The binder, a 71-residue minibinder with two helices, covered one face of a β-sheet and part of an adjoining helix on an alanine, arginine and proline rich protein from Nocardia. This surface mixed nonpolar side chains with several arginines and a glutamate.

Target sequence, possibly one domain of the protein: MRRACSSRADTDDHRRAREFAWQMVRIVLEVVDGRRPVAQLAARADPVVVAVVRTLRAADSAPGRSLGAGVPSRLRVMMVDGRAAEFCATYTRGDQTFAMAGRLVRDRRSGWRVQVLRLL

Starting binder sequence: NNSKDVFSKEELEKWLKRLKESGEADEKRLKELIAEGGKEAEKQIKQLKKEMKDLLKVYQVVKKVYDKQFN

Backbone model:
């Protein structure tokens, strides 16, 4: 029976992608809710992602926004390869649960960034 | 272009498929750990079961969005 652990390189990539994804889910919710500057997202996200978040923030129109602050709850990261991953996350506002999904890419120059983001 | 603020049907189906495949891989690994047995495998089974529960909840929320949009 092969040992339960993946290869070291695969495990490290997944762990780094998961750590980045957790940070981004929190940052996106805080920016959308007006609790964090957009600049902190913009440094690590494609322009289209920043535009989506700016629009939701400006219109105060994030799903369930009236229910309270968005709080991350669960995350699944699914590697595409060593330089790309997809993720789905849940978050709560009050007693309701919502979803977020997206795609992460690792840029040789700037590290990980969010390429695609959708709040459901 | 905000007449529809929607995920495309194809994108949601892709994410649901990816989540389902990830869950199937978890089930296969669980069977392998059960067959292996021992103290280390029991620790990994406990952690894996927690991750499988989390995945199911993520899947359920995404599925609800899909069903609401595309009935």

All structures and effects on binding came from computational modelling, not from measurement. Each variant was made from the incumbent, the best design so far, and compared with it.

D5N+V58I gave a large predicted gain and became the incumbent. In the binder's N-terminal loop, D5 had lacked a steady partner, whereas N5 touched target V52 and hydrogen-bonded to the backbone of target L119. In helix 2, I58 kept the valine's contacts with target R74, C88 and T90 and, one carbon larger, also reached L75 and R76. Either loop anchoring or fuller packing could explain the gain.

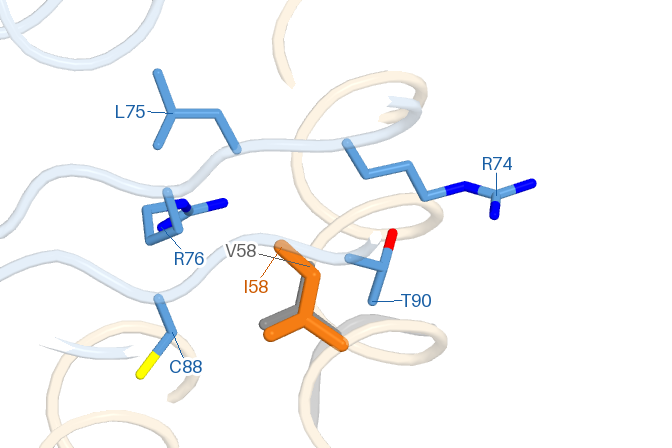
V58I, with the old side chain in gray, the new one in orange, and target R74, L75, R76, C88 and T90 in blue. Only one of the repeated predictions is pictured each time, with dashes for its possible hydrogen bonds; the text goes by what most predictions agree on, which may be fewer bonds.

K4P scored level with the incumbent and was not kept. The loop lysine had only grazed target V52 and R118, and the proline rested against target T55, a contact that apparently added little.

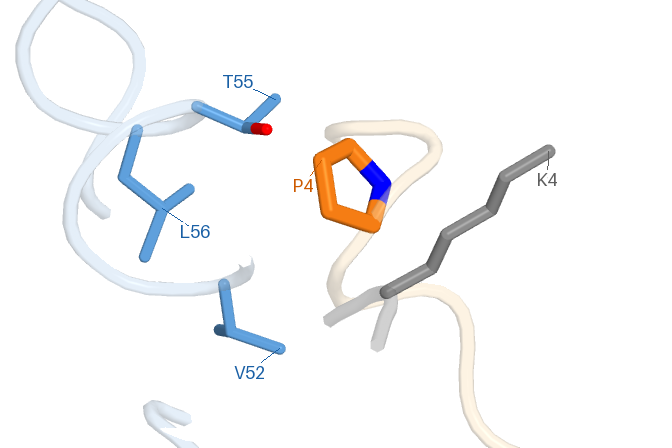
K4P beside target V52, T55 and L56.

D26W was predicted to destabilize the complex severely. D26, in binder helix 1, had formed a salt bridge with target R76, and with tryptophan there the binder could not be placed reliably. Lost charge or added bulk might have been responsible.

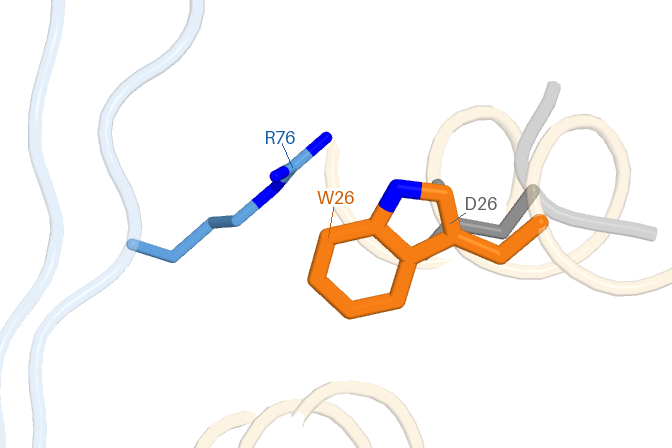
D26W beside target R76.

W15F+Q44E left predicted binding about the same. In helix 1, W15 had lain against target A101, and the phenylalanine met target E86, C88, A101 and G102. In helix 2, previously unengaged position 44 gained a salt bridge to target R3, while binder E11 lost its bridge to target R118. A smaller aromatic ring seemed acceptable in this pairing, but neither edit was retained.

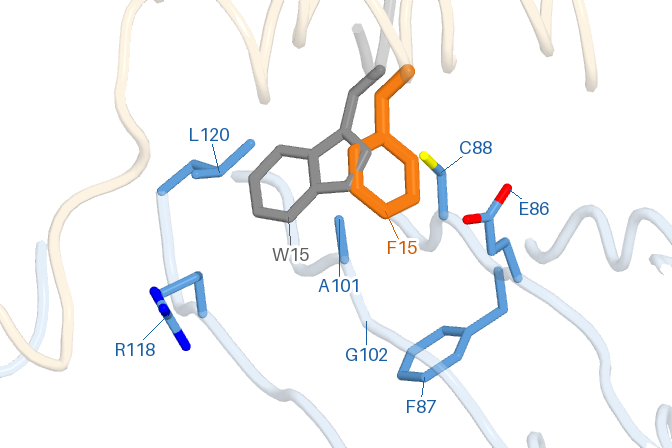
W15F among target E86, C88, A101, G102 and R118.

With L55W, the modelled interface neither improved nor deteriorated. Both side chains at this helix 2 position leaned on target R76, so the larger ring found no additional partner.

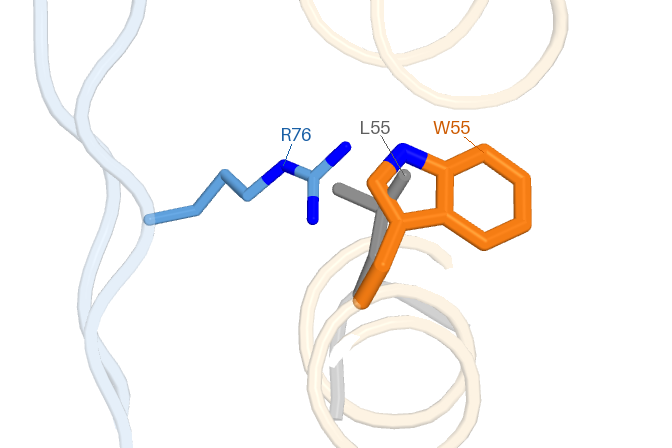
L55W beside target R76.

R18Y+L55E produced a large predicted loss. In helix 1, R18 had paired with target E86 and hydrogen-bonded to the backbone of target M78, whereas tyrosine kept only the packing against M78. Binder E55 formed a salt bridge with target R76, but the pose shifted and binder L19 left target M78. The new charge pair evidently did not compensate, and the cost could not be assigned to either edit.

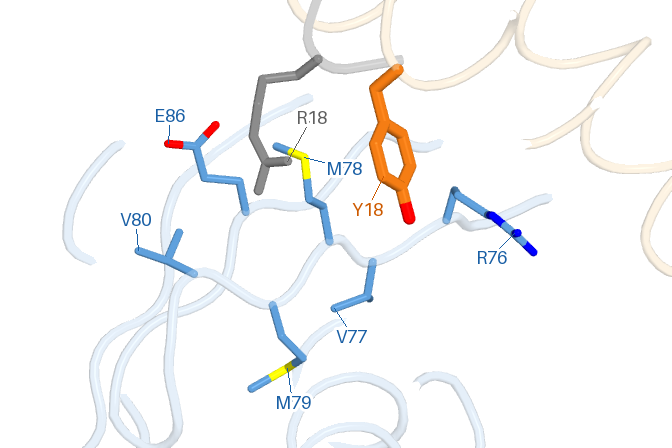
R18Y near target R76, M78, V80 and E86.

V6Y+R18Y scored far below the incumbent. Binder loop position 6 made only glancing contact before and after. Y18 lay against target M78 and E86 and hydrogen-bonded to the latter, but lacked the arginine's salt bridge and backbone bond. Two large losses sharing R18Y suggested that a rigid ring suited this site poorly, although that edit was never tested alone.

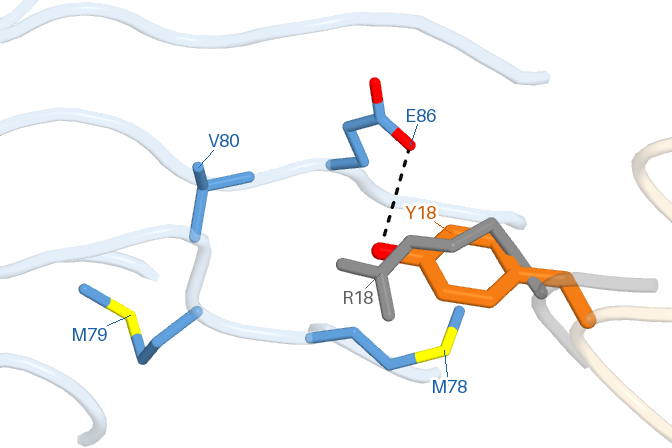
R18Y near target M78, M79, V80 and E86.

A25G had no appreciable predicted effect. Neither alanine nor glycine at this helix 1 position made steady contact with the target.

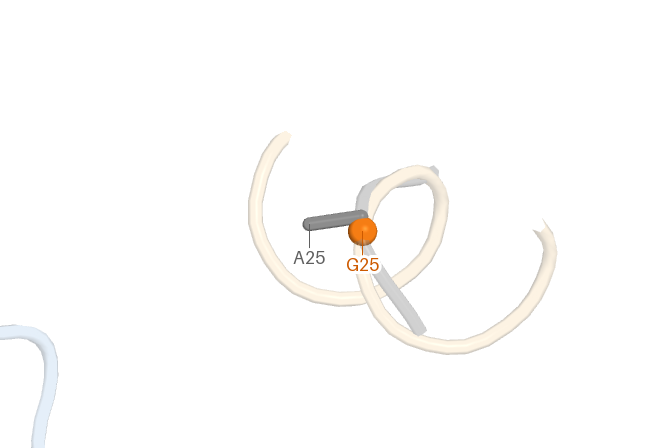
A25G, with no target residue close enough to be drawn.

For K4Q+I58Q, the modelled interface deteriorated sharply. Binder position 4 stayed peripheral, brushing target V48. Q58 hydrogen-bonded to the backbone of target C88 but gave up the isoleucine's contacts with target L75 and R76, and binder V61 lost target T90. A polar amide in a closely packed site was the likelier cause, since one hydrogen bond may not repay the cost of shedding water.

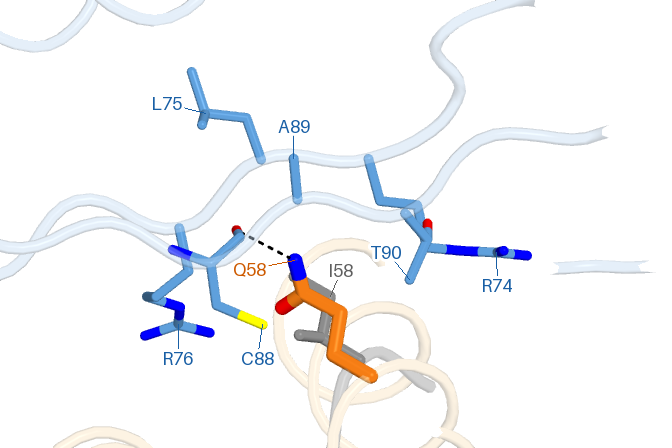
I58Q among target R74, L75, R76, C88 and T90.

F7D was predicted to be roughly neutral and was not carried forward. The loop phenylalanine had touched target R118, L119 and L120, while aspartate held no steady contact. Despite its several neighbours, the ring apparently contributed little on balance.

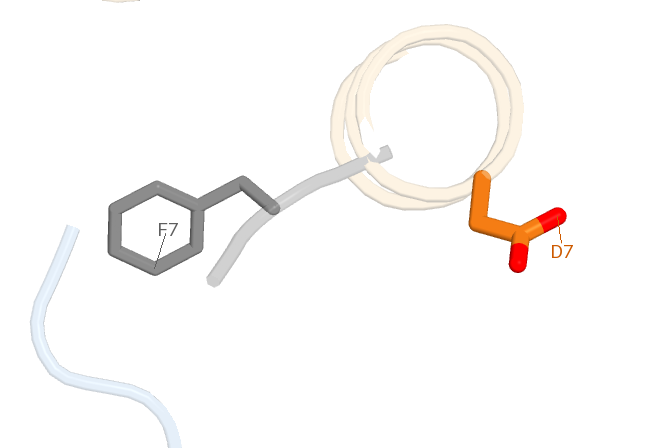
F7D, with the old binder laid onto the new pose and no target residue close enough to be drawn.

L19F was predicted to diminish binding. Leucine and phenylalanine at this helix 1 position both sat against target M78 and C88, and binder W15 added contacts with target M78 and F87. These contacts did not explain the loss, though the larger ring may have crowded its neighbours.

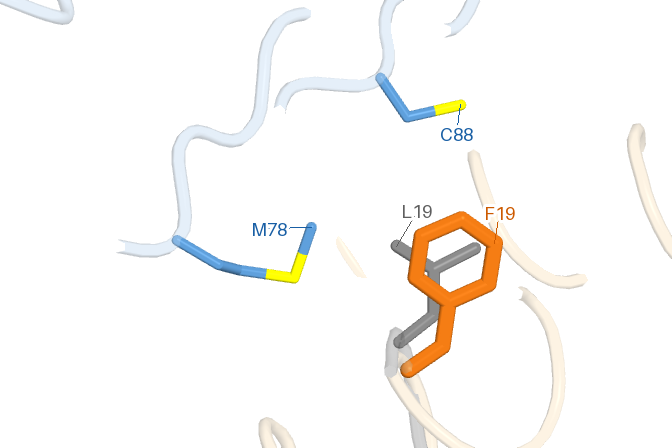
L19F beside target M78 and C88.

K4Q alone scored on a par with the incumbent. The lysine's faint contacts with target V52 and R118 disappeared without evident cost, which pointed to I58Q as the source of the loss in K4Q+I58Q.

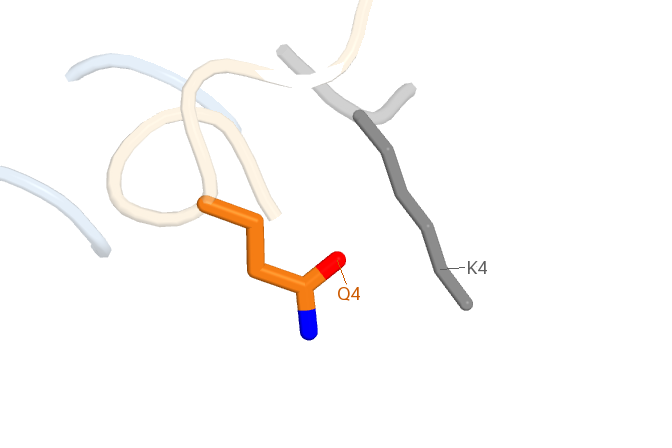
K4Q, with the old binder superposed on the new pose and no target residue near enough to be shown.

F7A brought a predicted gain, and the incumbent became D5N+F7A+V58I. Alanine kept contact with target R118 while releasing L119 and L120. Helix 1 contacts also changed around target E86: binder W15 gained a hydrogen bond to it, and binder K14 and R18 packed against it, although R18 lost its salt bridge and its bond to the target M78 backbone. A small side chain may have let the loop and helix settle more comfortably.

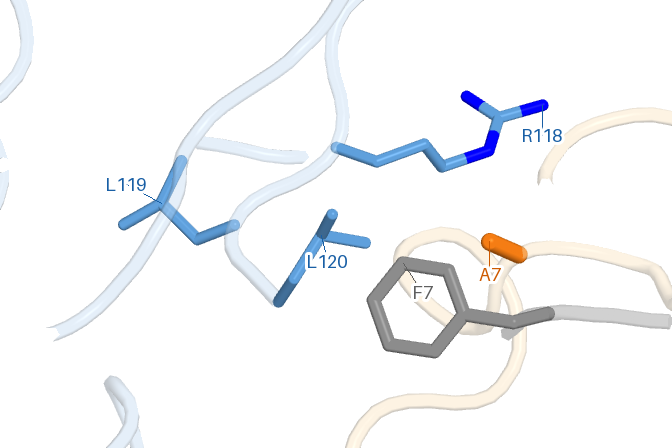
F7A beside target R118, L119 and L120.

N5M+S22Q scored below the new incumbent. Methionine preserved packing against target V52, L56 and L119 and added L117, but could not reproduce the asparagine's hydrogen bond to the L119 backbone. In helix 1, Q22 touched target R76 and M78 without the serine's hydrogen bond to R76. Each edit traded a directional polar contact for packing, and either trade could have caused the loss.

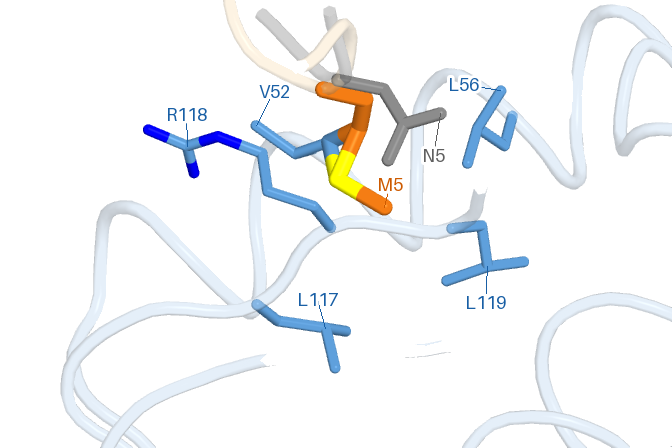
N5M among target V52, L56, L117 and L119.

R18M+R29I made little difference to predicted binding. M18 lay against target M78 and E86 just as the arginine had, suggesting that a long, flexible side chain could serve there without a charge. Further along helix 1, I29 met target R3 where the arginine had no steady partner. The incumbent stayed.

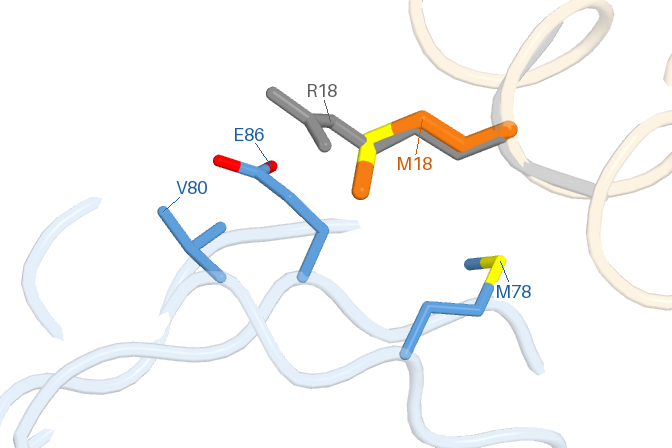
R18M beside target M78, V80 and E86.

With K14R+K57E, the modelled interface held steady. Arginine at helix 1 position 14 maintained the lysine's salt bridge to target E86. In helix 2, E57 still touched target R74 but no longer T97, and formed no salt bridge despite its complementary charge. Neither edit was adopted.

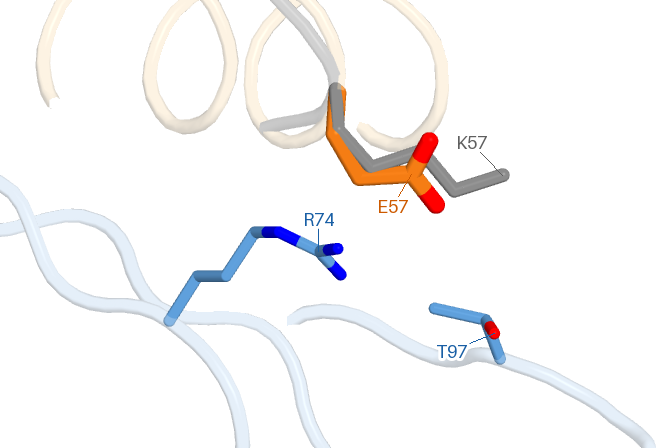
K57E beside target R74 and T97.

D26P+R29K scored about the same as the incumbent and did not replace it. Proline gave up the salt bridge to target R76, but binder E51 formed one instead, while binder position 29 remained unengaged. The aspartate thus seemed replaceable, making bulk a likelier explanation than lost charge for the D26W result.

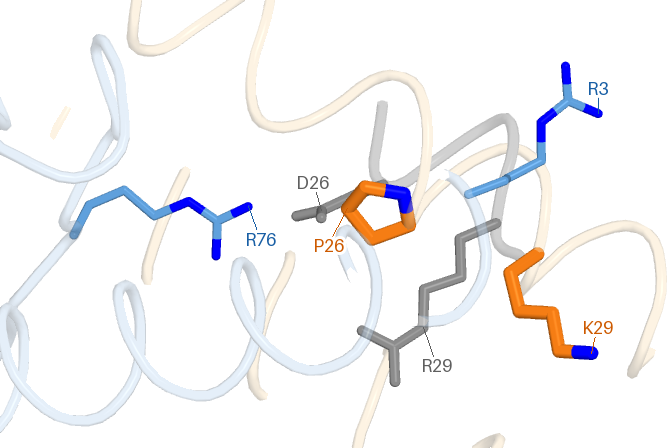
D26P+R29K with target R3 and R76.

I58K was predicted to destabilize the complex greatly. The isoleucine had contacted target R74, L75, R76, C88 and T90, and the lysine variant yielded no dependable bound arrangement. Burying a positive charge near the target's arginines was probably unfavorable, consistent with the poor tolerance of polar glutamine there.

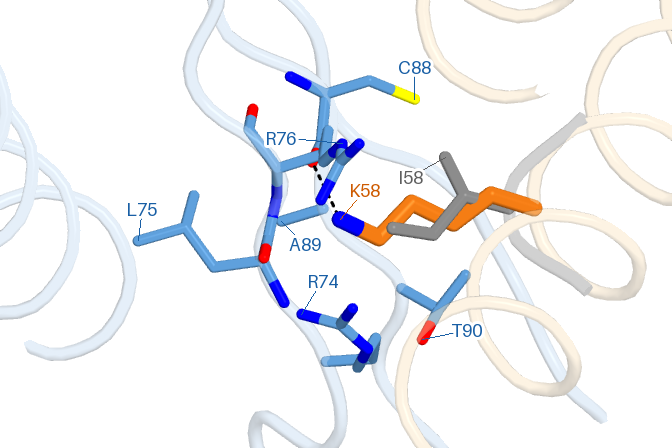
I58K with target R74, L75, R76, C88 and T90.

A7Q led to a predicted loss. Glutamine touched target L120 in place of R118, and binder N5 lost its contacts with target V52 and L119, including the backbone hydrogen bond. Binder R18 regained its polar contacts with target M78 and E86, but these apparently did not offset the disturbed loop.

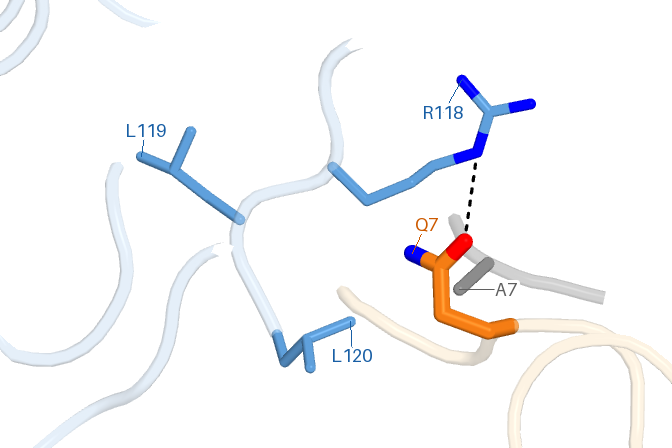
A7Q beside target R118, L119 and L120.

The best design overall was D5N+F7A+V58I, which scored far above the start and had a confidently predicted interface.

Final binder sequence: NNSKNVASKEELEKWLKRLKESGEADEKRLKELIAEGGKEAEKQIKQLKKEMKDLLKIYQVVKKVYDKQFN

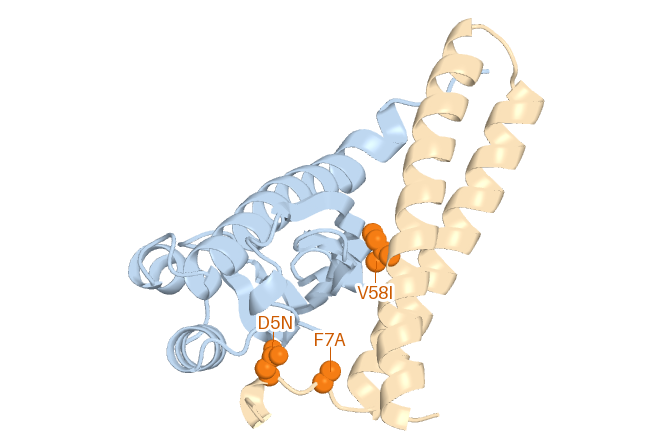
The final complex, with the target in pale blue, the binder in pale orange and the side chains that differ from the start as orange spheres.

The predictions favored a nonpolar core laid across the target's sheet. Binder position 58 was best served by isoleucine, spanning target R74 to R76, C88 and T90. An aromatic residue at binder position 15 covered target C88 and A101, and leucine at position 19 fitted against target M78 and C88. Binder V61 extended this core to target T97 to A99, and binder L12, V62 and V65 met target L120, though these positions were not varied. In the binder's loop, the preferred combination was asparagine at 5, bonded to the target L119 backbone, and a small alanine at 7.

Around the core, the favored design paired binder E11, D26 and D54 with target R118, R76 and R74, respectively, although the D26 pair appeared replaceable. It also placed a basic residue at binder position 14 and a long, flexible one at 18 against target E86, with serine at 22 bonded to target R76. The predictions argued against glutamine or lysine at binder position 58, large rings at 19 and 26, and glutamine at 7. Less certainly, they disfavored tyrosine at 18 and exchanging the hydrogen bonds at 5 and 22 for packing.